User: How does a binder grip a site made mostly of glycines and small nonpolar side chains, with a few aromatic rings and no charged side chain to pair with? My target is a family I36 peptidase inhibitor from Streptosporangiaceae, possibly one domain of it, and my binder is a nanobody.

Target: MSVRRGARLVSLAALAGAAALSLAPQTARAAVEDCKPGSICAWSGYNYTGTMTYLSPGSGCVRPPFPILSIKNTFGSPGIPAVAAVYGSAGCTGPIIGGVGAGAGIPFLPQPGVSVFLAW

Starting nanobody: QVQLVESGGALVQPGGSLRLSCAASGFTHDIFVMRWYRQAPGKEREWVAGINIGRGRTSYEDSVKGRFTISRDDARNTVYLQMNSLKPEDTAVYYCAALLVDWGPTPTLYDYWGQGTQVTVSS

Structure prediction before any mutation:
Amino acid sequence: MSVRRGARLVSLAALAGAAALSLAPQTARAAVEDCKPGSICAWSGYNYTGTMTYLSPGSGCVRPPFPILSIKNTFGSPGIPAVAAVYGSAGCTGPIIGGVGAGAGIPFLPQPGVSVFLAW
Amino acid sequence: QVQLVESGGALVQPGGSLRLSCAASGFTHDIFVMRWYRQAPGKEREWVAGINIGRGRTSYEDSVKGRFTISRDDARNTVYLQMNSLKPEDTAVYYCAALLVDWGPTPTLYDYWGQGTQVTVSS
């Protein structure tokens, strides 16, 4: 008689049901769409994932709140020549590791960006 | 050959003023942004001010806002840094830098640097 297995399956169902419903698995799907058009956005993860921040074009040299692994310039108009230059060293010094003009993105920076020069 | 040449560095007393110049030559493409950086003894080089050469937009590091003014000449080959209300903390070698953009299929950015000019603010 295999009655004992039915009671154990009920316990597993309750555990699976509670754990599965508490998670919101949709956050990573549309990360690039979180960047409002006409903005420069940077992410802590590759391919526009993880934590996002806006980078203000009026700031000159900025330090992001976290090292960045991807960046996108969502300016779409040729009349707004916003550019972001990404540096692997603080203070917008040393070699440029990536750059994005209007409409461009870098999903895979070759190393973490720690400062960004914003020009328009 | 691409060159950036700074001039105007001097010894001044606190509260004094200086005007730095940066002359750019030898560029085969338009410079997108000209910038001033500074490096105090024993410190990392830091950005001070920038000007978009085409649009004339300016930006400043917080500690110099209201005291320093970046500007450009009509030919857009020379930029200036007017430094007013100078403090001992402004003592540094000041470097000019040019950011160029090559607008090919994938834009490429280049930095070019001058040799620097010494500013000393001391009583």

Advisor: Such a surface offers mainly nonpolar contact and hydrogen bonds to exposed backbone. Nothing here is measured: the structures and all effects on binding are a model's predictions. Numbering is sequential along each chain, with no antibody scheme.

At the start, the binder's V33, R35 and W47 gather around target F117, while its R35 and D111 hydrogen-bond to target Y87. CDR2 lies against target P81 and W120, and CDR3 covers target V83, A85 and I96. Each trial is compared with the parent sequence, the best design up to that point.

User: What does Y110->K in CDR3 do?

Advisor: It is predicted to bind better, and K110 enters the parent sequence. Tyrosine and lysine both only graze target I96, so the contacts do not explain why a flexible, charged side chain is preferred to the ring.

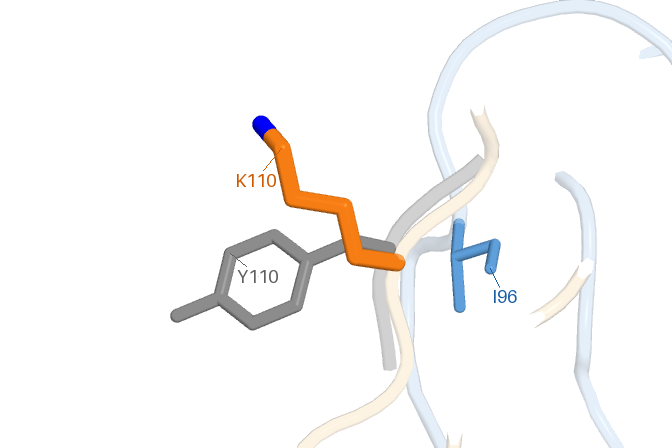
Y110->K beside target I96, with the old side chain gray, the new one orange and target residues blue. Here and below, any dashes link polar atoms that lie close in one sampled model; the text goes by what most predictions agree on, which may be fewer bonds.

User: And R55->H with R57->Y, both in CDR2?

Advisor: The pair scores level with the parent sequence and is not kept. Binder position 55 trades contact with target P81 for contact with target W120 and a hydrogen bond to its backbone. The tyrosine stays on W120, as the arginine does, and also reaches target G58, with no net benefit.

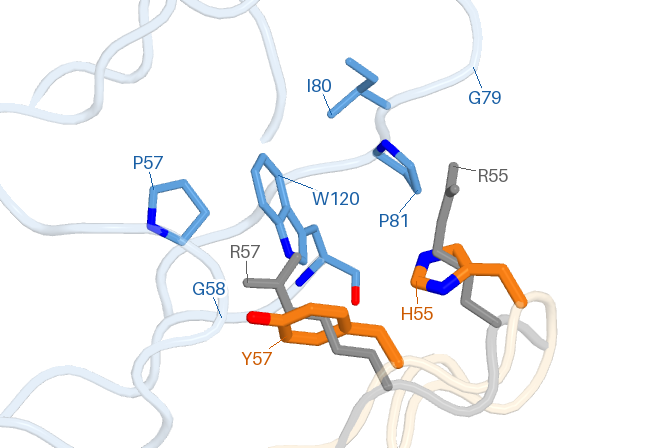
R55->H and R57->Y with target G58, P81 and W120.

User: How about N52->W in the same loop?

Advisor: The modelled interface deteriorates, so N52 stays. The asparagine only brushes target W120, whereas tryptophan rests against target A119 and W120. A bulky, rigid ring may be awkward to accommodate here even though it touches more of the target.

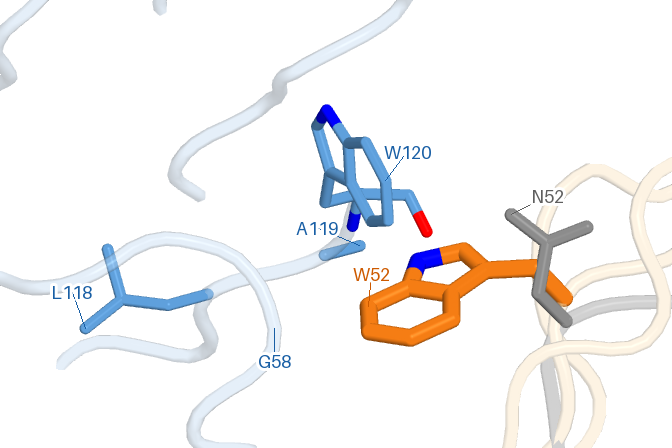
N52->W near target L118, A119 and W120.

User: What happens with F32->Y, N52->A and L99->V, one in each CDR?

Advisor: This variant is far less likely to bind, by the model, and is dropped. In the parent sequence, binder F32 sits against target P81, V83 and A119, while binder N52 lightly touches target W120 and binder L99 skims target I96 and F117. The variant cannot be placed reliably on the target, so there are no new contacts to read, and no single edit can be blamed.

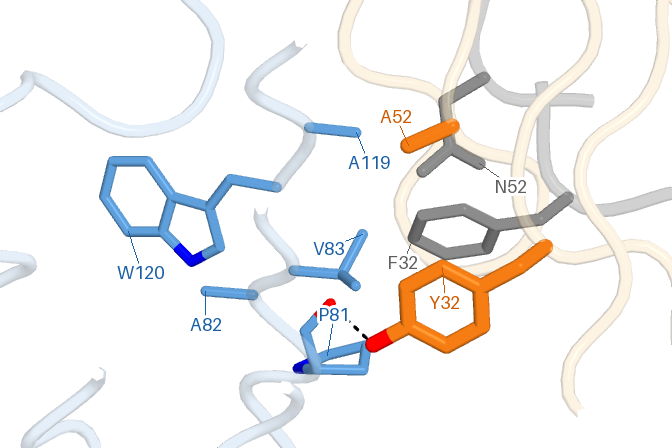
F32->Y and N52->A with target P81, V83, A119 and W120.

User: Suppose CDR3 takes W103->Y, L109->P and K110->Y.

Advisor: Predicted binding is about unchanged, and the parent sequence stands. Binder positions 103 and 109 both lose target V83, although the proline still meets target A85, I96 and G99. The restored tyrosine at 110 hardly reaches I96, and binder L99 settles onto target F117. Gains and losses could be cancelling.

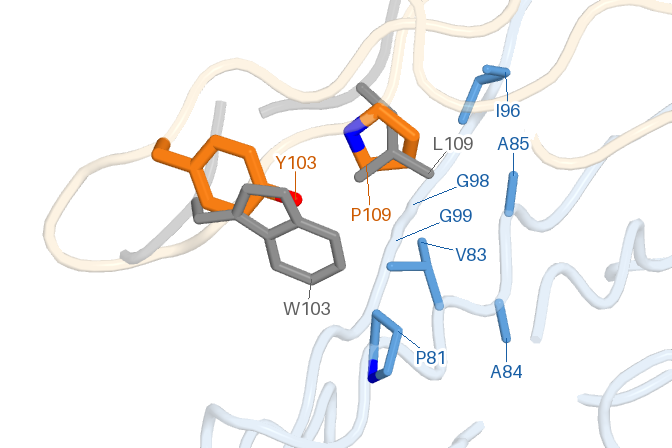
L109->P and W103->Y with target V83, A85, I96 and G99.

User: What about V33->Y, R55->L and D111->W?

Advisor: The variant scores far below the parent sequence and is set aside. Before the edits, binder V33 touches target F117, binder R55 touches target P81, and binder D111 hydrogen-bonds to target Y87. Afterwards the model finds no dependable arrangement. Losing that bond or crowding F117 could be responsible, but this trial cannot separate the edits.

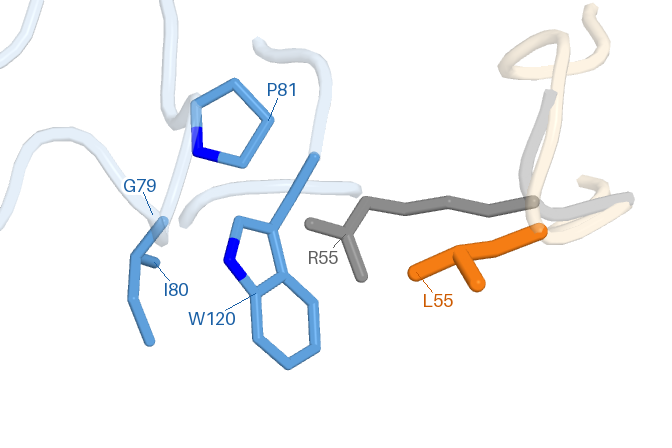
R55->L, laid onto the parent sequence's pose, near target P81 and W120.

User: And N52->R, S59->Q and P107->L together?

Advisor: The modelled interface improves, and all three are carried forward. Arginine lies against target W120, which asparagine only grazes. Glutamine turns serine's faint touch into contact with target G58 and G60, and hydrogen-bonds to the backbone of target L118. Leucine reaches target G99 and V100, where proline has no lasting contact. Longer side chains plausibly close gaps, though the credit belongs to the set.

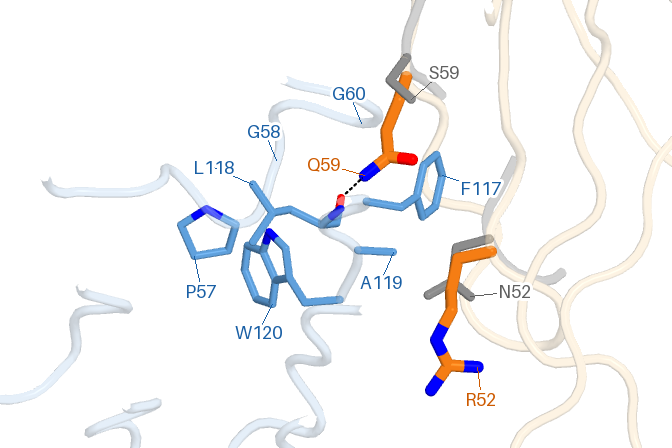
S59->Q and N52->R with target G58, G60, L118 and W120.

User: What does F32->Y do by itself?

Advisor: It scores about the same, so F32 remains. Either ring contacts target V83, and the tyrosine adds a hydrogen bond to the backbone of target P81. That bond may only repay the cost of taking a hydroxyl out of water.

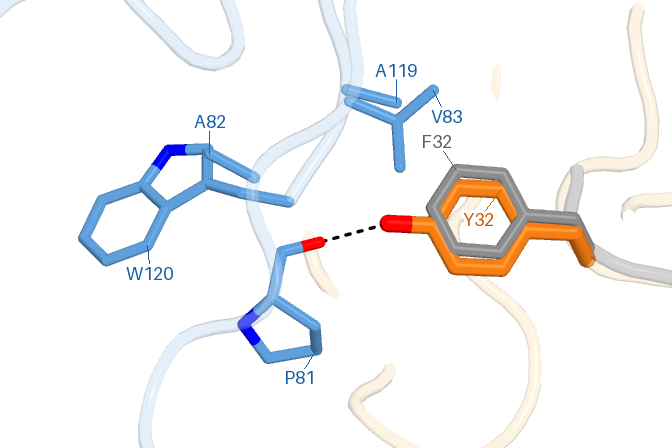
F32->Y beside target P81, V83 and A119.

User: And L99->I in CDR3?

Advisor: The model rates it about as likely to bind, and it is not adopted. Isoleucine sits more snugly on target I96 and F117 than leucine does, and binder R52 gains a hydrogen bond to the backbone of target P81. The two nonpolar isomers seem interchangeable.

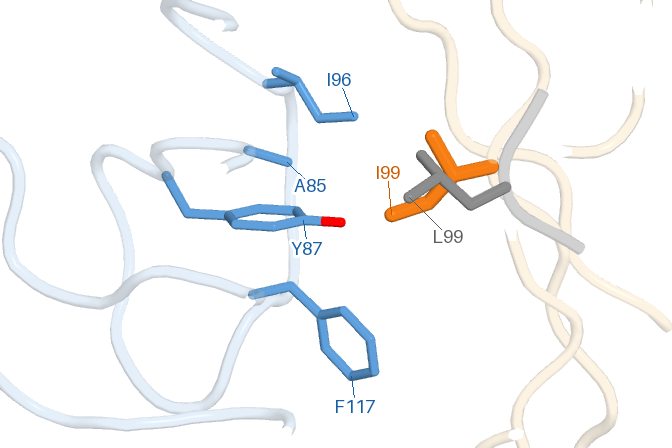
L99->I among target A85, Y87, I96 and F117.

User: What about L99->H at the same position?

Advisor: It is predicted to bind far worse, so leucine stays. Histidine contacts target F117 and hydrogen-bonds to target Y87. Elsewhere, binder R52 gains the bond to target P81, and binder L107 loses target G99. Since leucine and isoleucine both suit this spot, a likely reading is that burying a polar ring among nonpolar neighbors costs more than its hydrogen bond returns.

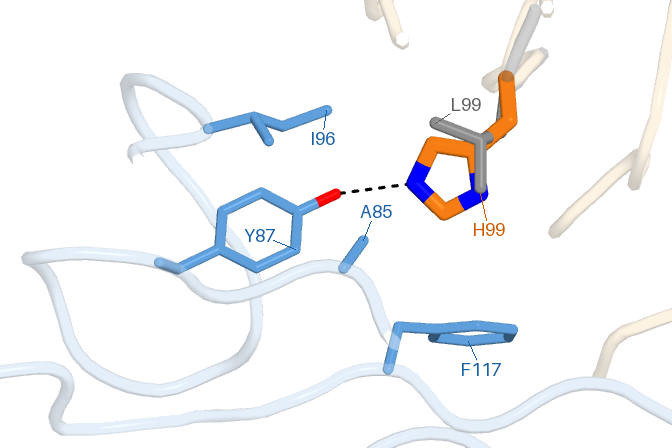
L99->H among target A85, Y87, I96 and F117.

User: How do R55->F, R57->W and D111->M fare?

Advisor: By the model, binding becomes much less likely, and none is kept. The two arginines of the parent sequence cover target P81 and W120 between them, and its D111 bonds to target Y87. The variant has no trustworthy placement. Methionine is a poor substitute for a carboxylate as a hydrogen-bond acceptor, which may matter, but the new rings could also contribute.

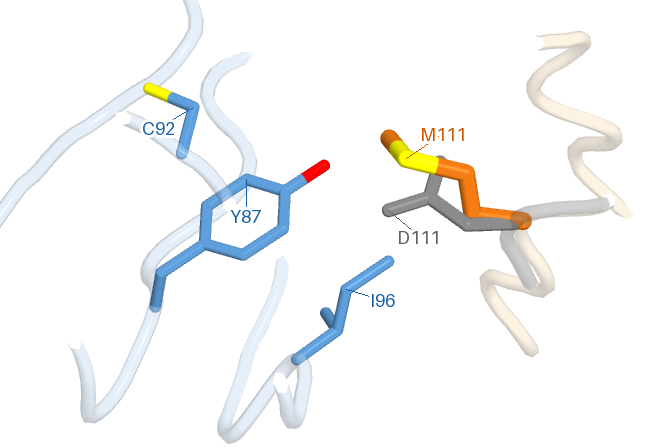
D111->M, laid onto the parent sequence's pose, near target Y87, C92 and I96.

User: What comes of R52->G with L107->F?

Advisor: That pair scores below the parent sequence and is left behind. Glycine gives up the arginine's contact with target W120, while phenylalanine keeps target G99 and V100 and adds G101. Binder L109 gains target V83, and binder Y37 stops packing against target C92. The lost arginine contact is one possible cause, though neither edit is tested alone.

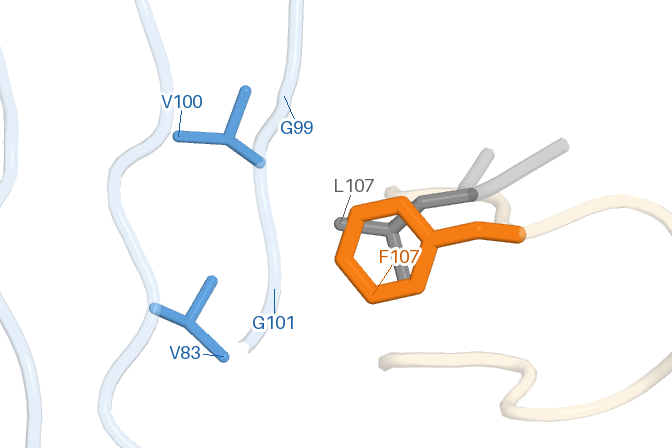
L107->F beside target G99, V100 and G101.

User: And Q59->Y in CDR2?

Advisor: The modelled interface holds steady, and Q59 is retained. Both side chains lie over target G58 and G60. Tyrosine adds target A119 and moves the backbone hydrogen bond from target L118 to W120, while binder L109 picks up target V83. Either long side chain with a polar tip appears to serve.

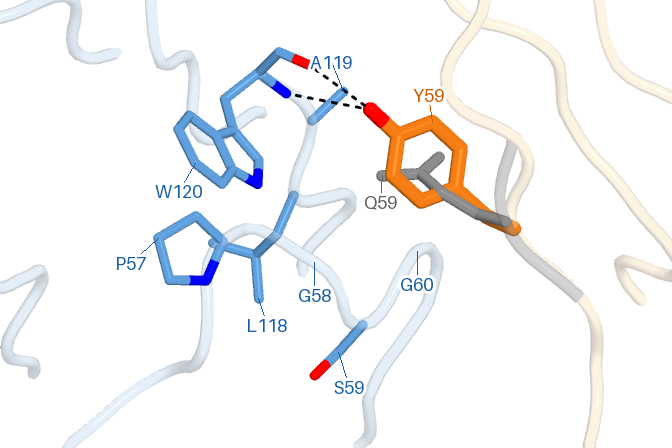
Q59->Y with target G58, G60, L118, A119 and W120.

User: What does L107->N do?

Advisor: Predicted binding hardly moves, and the parent sequence is unchanged. Asparagine leaves target G99 and V100 and just brushes target A104, while binder W103 gains target G101. The leucine's contacts therefore look dispensable, or at least replaceable.

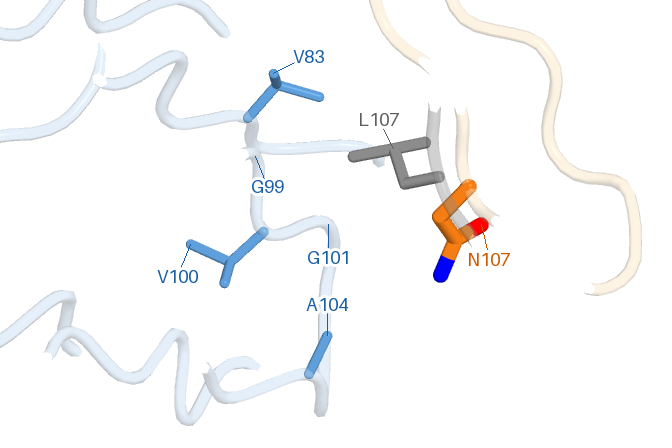
L107->N near target G99, V100, G101 and A104.

User: How about L109->V nearby?

Advisor: It ties with the parent sequence, which keeps L109. The shorter valine holds target I96 but lets go of target A85 and G99. Binder V101 gains target V83, and binder L107 loses target V100, suggesting that this loop can redistribute its nonpolar contacts at little cost.

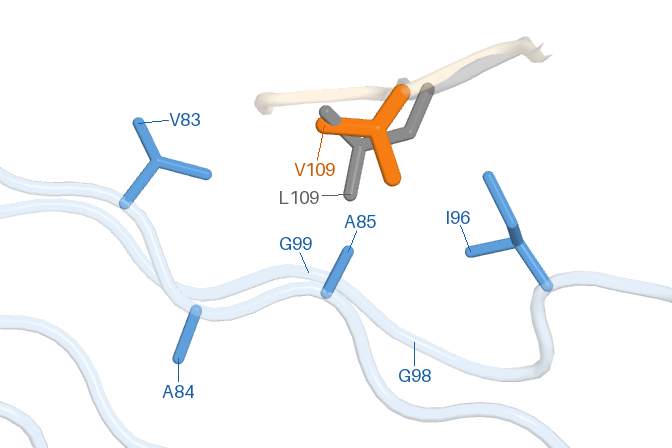
L109->V with target V83, A85, I96 and G99.

User: And Q59->I with D111->Y?

Advisor: The variant is predicted to bind much worse and is discarded. The edits remove side chains that hydrogen-bond to the backbone of target L118 and to target Y87, and the model settles on no convincing complex. Every variant so far that replaces binder D111 falls sharply, which points to the aspartate, although each carries other edits too.

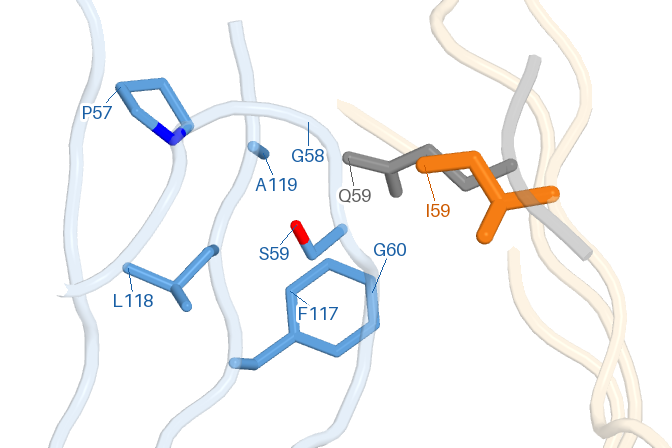
Q59->I near target G58, G60 and L118.

User: What about F32->L with R55->L?

Advisor: This design is more likely to bind, by the model, and both edits are kept. Binder L32 holds the phenylalanine's contact with target V83 and adds target A119. Binder L55 only skims target P81 and W120, where the arginine rests on both, and binder R52 gains a hydrogen bond to the backbone of P81. The smaller side chains may let this corner settle, but that bond also appears in variants that do not improve, and neither edit is isolated.

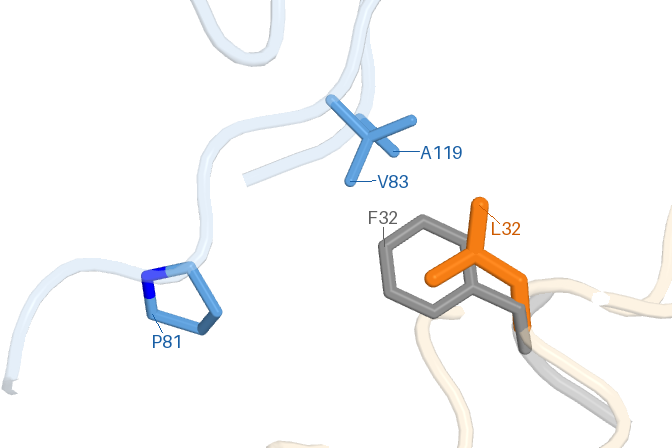
F32->L beside target P81, V83 and A119.

User: Which design ranks highest overall?

Advisor: That one, which carries F32->L, N52->R, R55->L, S59->Q, P107->L and Y110->K. It scores far above the start, and its interface is predicted with confidence.

Final nanobody: QVQLVESGGALVQPGGSLRLSCAASGFTHDILVMRWYRQAPGKEREWVAGIRIGLGRTQYEDSVKGRFTISRDDARNTVYLQMNSLKPEDTAVYYCAALLVDWGPTLTLKDYWGQGTQVTVSS

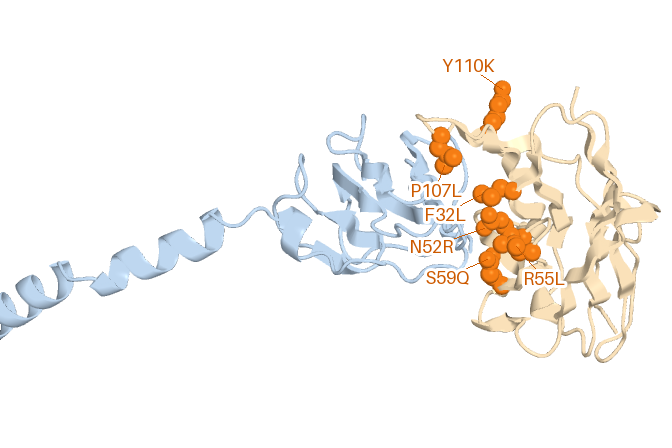
The whole final complex, with the target pale blue, the binder pale orange and the side chains that differ from the start as orange spheres.

User: So what does this target want from a binder?

Advisor: The predictions favor broad nonpolar contact held in place by a few hydrogen bonds. At the center, binder V33, R35 and W47 surround target F117, binder R35 and D111 bond to target Y87, and binder Y37 bonds to the backbone of target C92. R35, Y37 and W47 are never varied, so their roles rest on the modelled structure alone. Binder position 99 does best with leucine or isoleucine.

Around target P81, V83 and W120, the favored binder combination is leucine at 32 and 55 with arginine at 52 and 57. Binder position 59 suits glutamine or tyrosine, long enough to lie across target G58 and G60. In CDR3, W103, L107 and L109 cover the target's small nonpolar residues but tolerate some substitution, and lysine is favored at 110 for no visible reason.

The predictions argue against histidine at binder position 99, tryptophan at 52 and, less directly, stripping the side chain from 52 or replacing D111. An added contact or hydrogen bond is not enough by itself: the side chain also has to match its surroundings in size and polarity.